The target is a protein-serine/threonine phosphatase from Opisthokonta.

Target sequence: QHLLPPRTEQHIDKKCAVIDLDETLVHSSFKPIHNADFIVPVEIDGTVHQVYVLKRPHVDEYLKRMGEMYECILFTASLAKYADPVSDLLDKSGVFTTRLFRESCVFHRGNYVKDLSLIGRELNKVIIIDNSPASYIFHPDNAVPVISWFDDPTDTELLDLLPFLEAIAESDDVYSVLRTHGFTS

Starting minibinder sequence: MFTKFYFDNPELFAEKLRKLVERRGVGEISKEEAKRWRKTIELYFKVFSESGNDDEVIRIVKEVMKR

All structures and binding effects described here are computed predictions, not measurements.

The first design carries S49G, and its predicted binding is stronger than that of the starting binder. In this binder loop, serine only grazes target R102, while glycine lies lightly against target A77, R102 and Y112. Losing the side chain may let the loop fit more easily, although no firm contact appears. This design becomes the template, the best so far and the basis for further mutations.

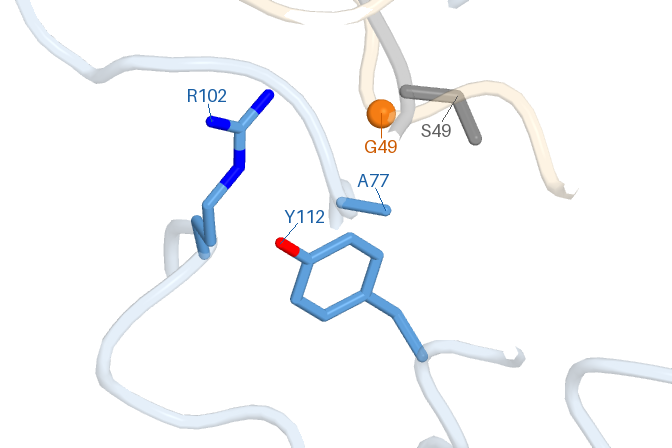
S49G is shown near target A77, R102 and Y112, with the old side chain in gray, the new residue in orange and the target's residues in blue. In every panel, a dashed line is a polar contact in that particular model; the text counts only contacts that most of the models share.

Together, V47E and K66W are predicted to be severely damaging. In the template, V47 of helix 3 nestles against target F30, I44 and Y82, and the backbone of loop residue K66 hydrogen-bonds to target K31. The mutant cannot be placed reliably on the target. Burying a carboxylate among hydrophobic side chains is a likely cause, though the two mutations are not separated.

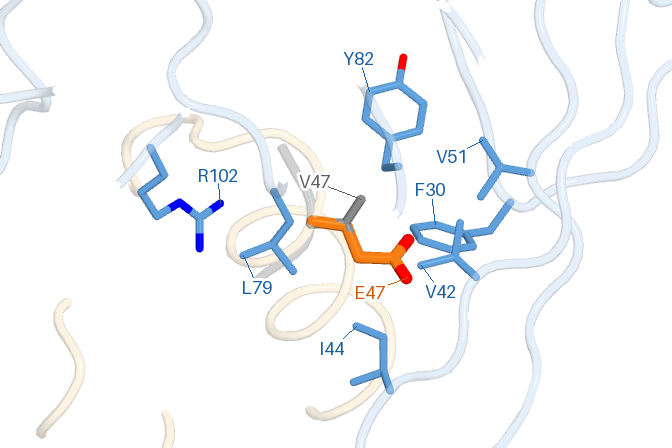
V47E is laid onto the template's pose, among target residues including F30, I44, L79 and Y82.

K46N, in helix 3, is predicted to be neutral, and the template stands. Asparagine gives up the lysine's salt bridge to target D45 but keeps the backbone hydrogen bond to target R102, suggesting that the salt bridge adds little.

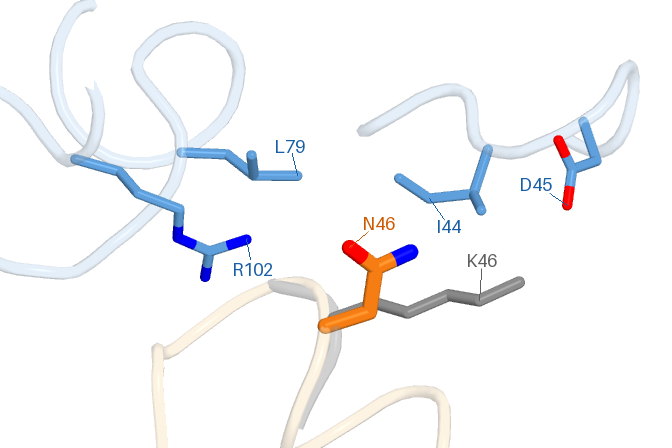
K46N is shown with target I44, D45, L79 and R102.

The design pairing K46L with V64L comes out ahead in the prediction and becomes the template. L46 trades the salt bridge for nonpolar contact with target I44, again keeping the backbone bond to target R102. Position 64, in helix 4, only brushes target K31 with either side chain. The added packing may help, but neither mutation can be credited alone.

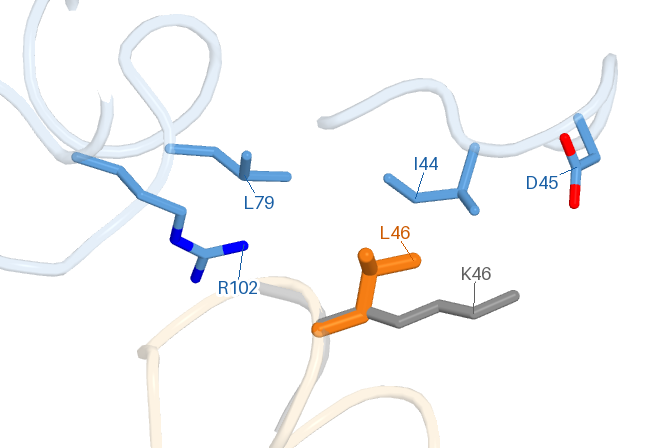
K46L appears beside target I44, D45, L79 and R102.

With V47R, predicted binding is far weaker. No dependable pose emerges to replace the one in which valine fits against target F30, I44 and Y82. Arginine is probably too long and too polar for this site, and taken with the glutamate design, it suggests that neither charge belongs here.

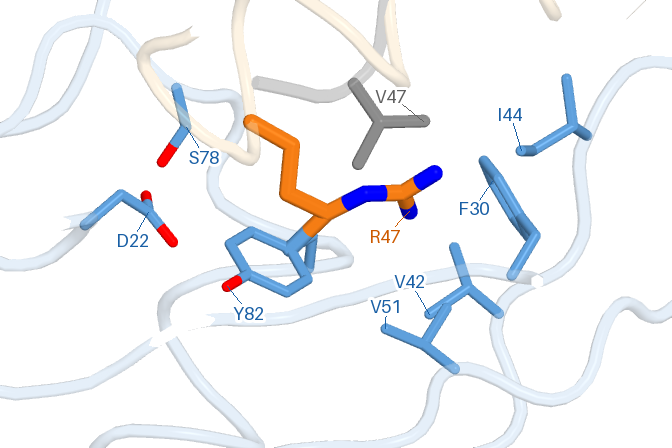
V47R is superimposed on the template's pose, near target residues including D22, F30, I44 and Y82.

Combining M1R and E50L is predicted to be beneficial, and both enter the template. Neither new loop residue makes a lasting contact with the target, and binder F48 even loses its packing against target V51. However, replacing E50 removes a negative charge that lay near target E23. Relief of that repulsion is a plausible explanation, though a contribution from M1R cannot be excluded.

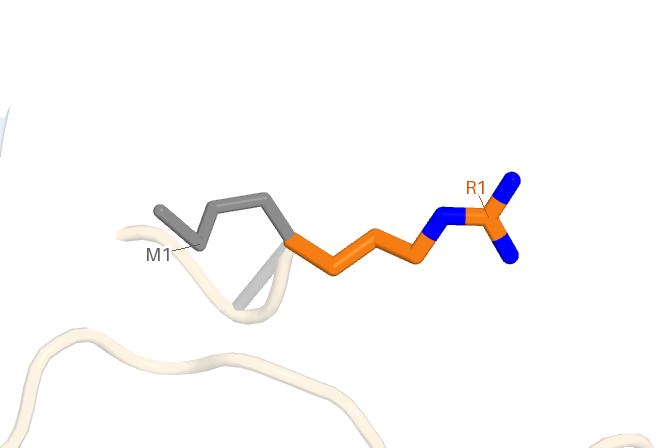
M1R is shown with no target residue near enough to draw.

L46D with R59N leaves predicted binding about the same, so neither is kept. In the current template, L46 lies against target I44 and L79. Aspartate loses both contacts but forms a salt bridge with target R102, which may compensate. In helix 4, N59 rests on target F150 as arginine did, and binder E63 gains a hydrogen bond to target S29.

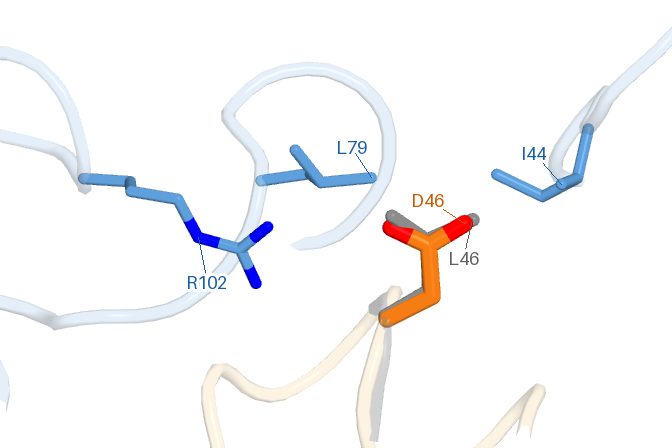
L46D is shown with target I44, L79 and R102.

The design with L43S and E63W falls far behind in the prediction. L43, in helix 3, spans target F30, I44 and H49, whereas serine reaches only F30, and binder L46 also loses its contact with target I44. In helix 4, W63 exchanges the glutamate's hydrogen bond to target H27 for one to target S29 and spreads over target K31, I33 and D151. These new contacts do not rescue the design, perhaps because the hydrophobic packing of helix 3 matters more.

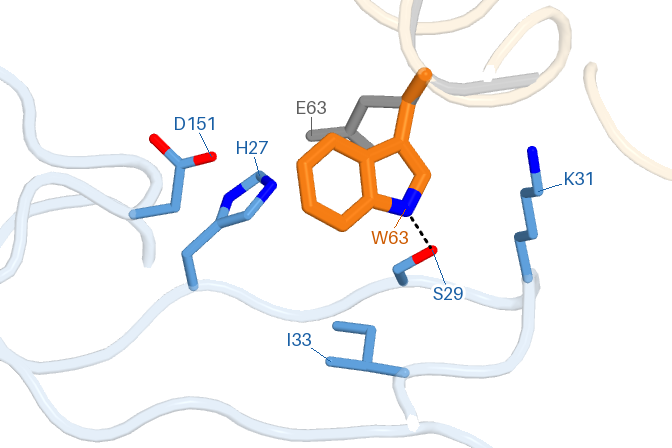
E63W is shown among target H27, S29, K31, I33 and D151.

L46E is predicted to be tolerated but is not carried forward. Glutamate loses contact with target L79 while keeping the backbone bond to target R102 and the packing against target I44, presumably through its methylene groups. Position 46 thus appears to accept a charge.

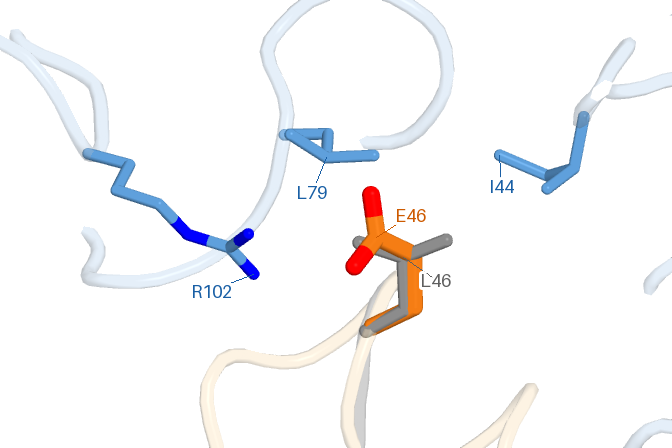
L46E appears with target I44, L79 and R102.

Pairing L46H with R59N comes out level in the prediction, leaving the template unchanged. Histidine preserves the leucine's contacts with target I44, L79 and R102, and asparagine still meets target F150. The hydrogen bond from binder E63 to target S29 appears again, with no evident benefit.

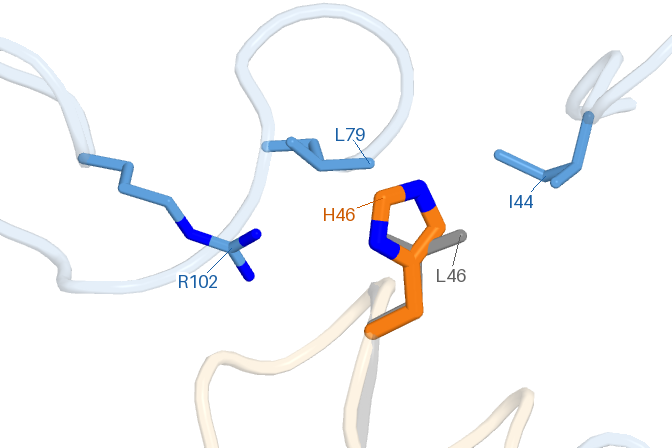
L46H is drawn beside target I44, L79 and R102.

The combination of V47S and R59K is predicted to be strongly deleterious. S47 retains contact with target F30 and the backbone bond to target L79, but loses target I44 and Y82 and the bond to target R102. Neighboring binder L46 also parts from target I44 and L79. Since K59 still lies on target F150, the small, polar serine is the likelier cause.

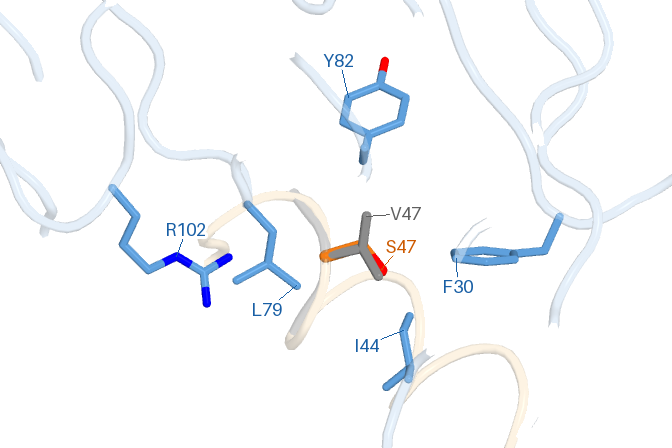
V47S is shown with target F30, I44, L79, Y82 and R102.

Predicted binding is much weaker when L43F and F48N are introduced together, and no reliable pose is found. In the template, both helix 3 residues press on target F30, with L43 also reaching target I44 and H49, and F48 reaching target S28 and Y82. Phenylalanine may crowd the first site, and asparagine removes a broad aromatic surface from the second. Either change could be responsible.

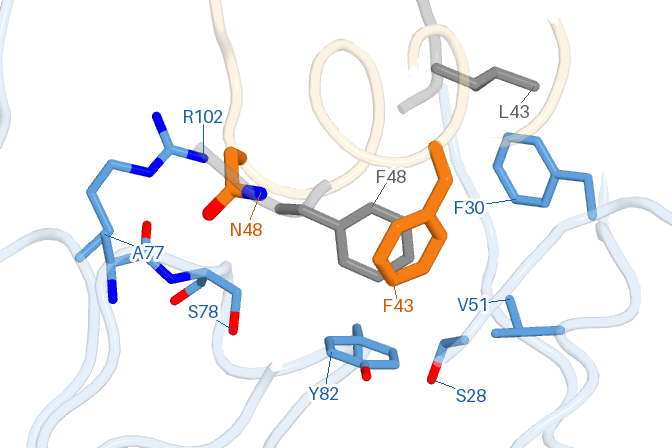
F48N and L43F are shown among target residues including S28, F30, V51 and Y82.

At the binder's C-terminus, K66D plus R67Y is predicted to be neutral and is not retained. D66 loses the lysine's salt bridge to target D151 and its backbone bond to target K31. Meanwhile, Y67 settles against target K31, which arginine only skimmed, and binder E63 bonds to target S29. The changes may cancel, or the tail may simply contribute little.

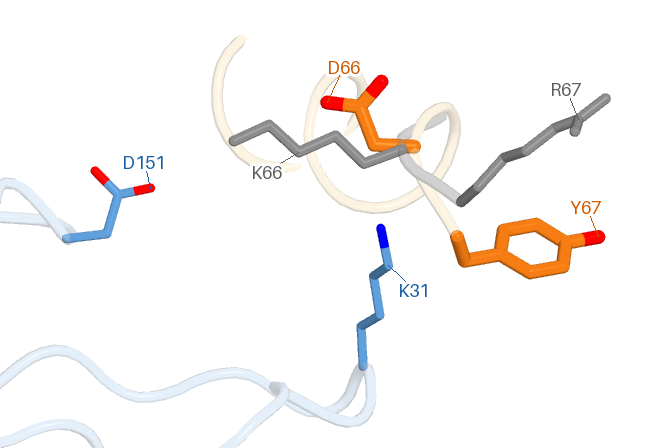
K66D and R67Y are shown with target K31 and D151.

F45Y comes out behind in the prediction. Either ring at this helix 3 position makes only glancing contact with target R102. Elsewhere, binder L46 loses contact with target L79 and binder K66 loses its salt bridge to target D151, while binder E63 gains the bond to target S29. The hydroxyl may shift how the binder sits, but the local contacts do not explain the result.

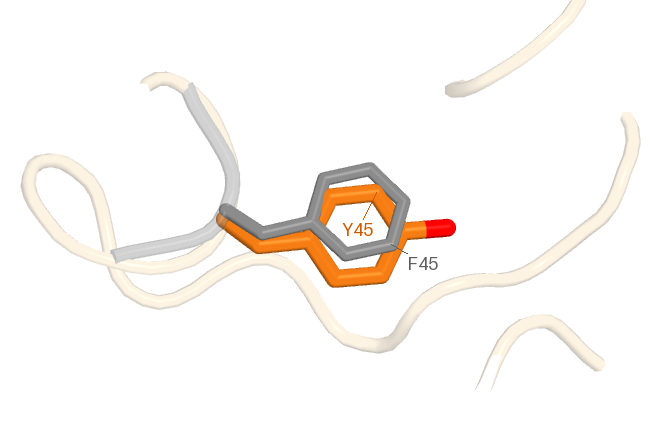
F45Y is shown without target residues, as none lies close enough.

F45K together with L64R is predicted to be tolerated, and the template stays. K45 remains at the fringe of target R102, while R64 loses the template's backbone bond to target K31 and only grazes target F30 and K31. The salt bridge from binder K66 is lost as well. Possibly offsetting this, binder R1 bonds to the backbone of target R109, F48 regains target V51, and E63 bonds to target S29. Lysine's acceptance here argues against polarity alone as the explanation for F45Y.

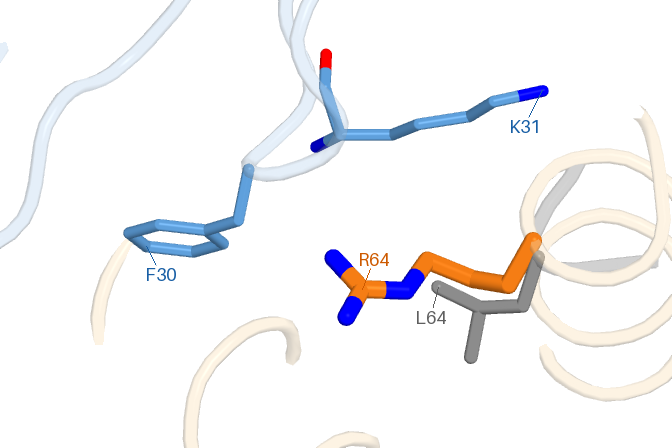
L64R is shown near target F30 and K31.

K66Y makes little difference to predicted binding and is not adopted. Tyrosine keeps the backbone bond to target K31 but cannot form the salt bridge to target D151, and binder E63 again bonds to target S29. That salt bridge therefore seems dispensable.

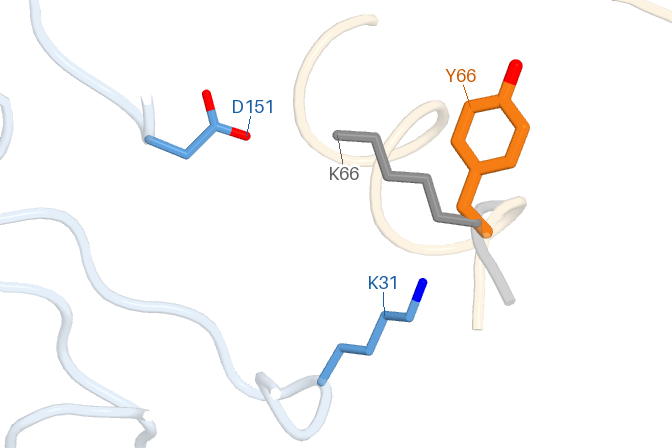
K66Y appears beside target K31 and D151.

L43W with G49W is predicted to be highly damaging, and the binder takes a different pose. W43 contacts target F30 and H49 but loses I44. Where glycine lay lightly by target A77, R102 and Y112, W49 now leans on target I44, L79 and K81 and bonds through its backbone to target R102. One or both bulky rings probably cannot fit the original arrangement.

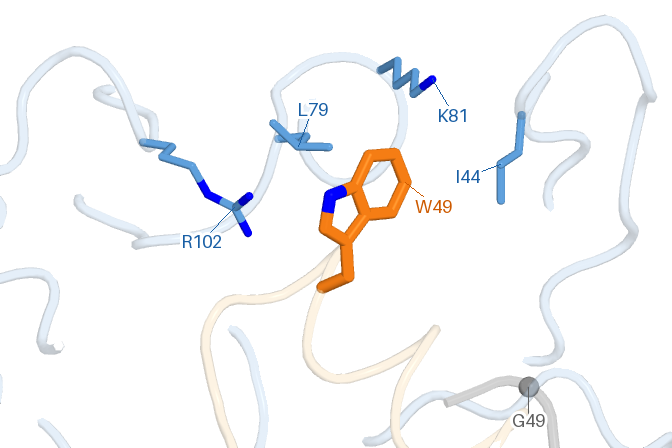
G49W is shown with target I44, L79, K81 and R102, with the old binder laid onto the new pose.

The best design overall carries M1R, K46L, S49G, E50L and V64L. Its predicted binding is far stronger than that of the starting binder, and its interface is modelled with confidence.

Final sequence: RFTKFYFDNPELFAEKLRKLVERRGVGEISKEEAKRWRKTIELYFLVFGLSGNDDEVIRIVKELMKR

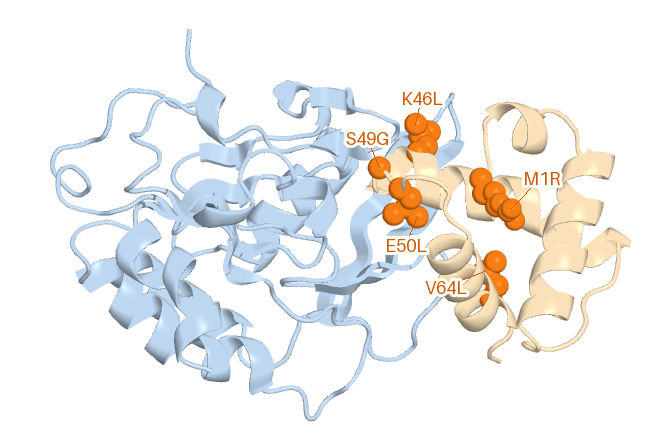
The whole final complex shows the target in pale blue and the binder in pale orange, with side chains that differ from the start as orange spheres.

The predictions favor a binder whose helix 3 covers target F30, I44 and Y82 with well-fitted hydrophobic side chains: leucine at 43, valine at 47 and phenylalanine at 48. Backbone hydrogen bonds from binder positions 46 and 47 to target R102, and from 47 to target L79, accompany this packing. Binder Y44, which is never varied, adds packing and hydrogen bonds at target S29 and F30, while binder E63 bonds to target H27.

Around this core, the predictions favor glycine at binder position 49 and possibly an uncharged residue at 50. Binder positions 46, 59 and 66 accept varied side chains, and their salt bridges appear optional. The changes to avoid are a charged or small polar residue at 47 and tyrosine at 45. Judging from paired mutations, it is also best to avoid shrinking or enlarging L43, replacing F48 with a small polar residue, or adding bulk at 49.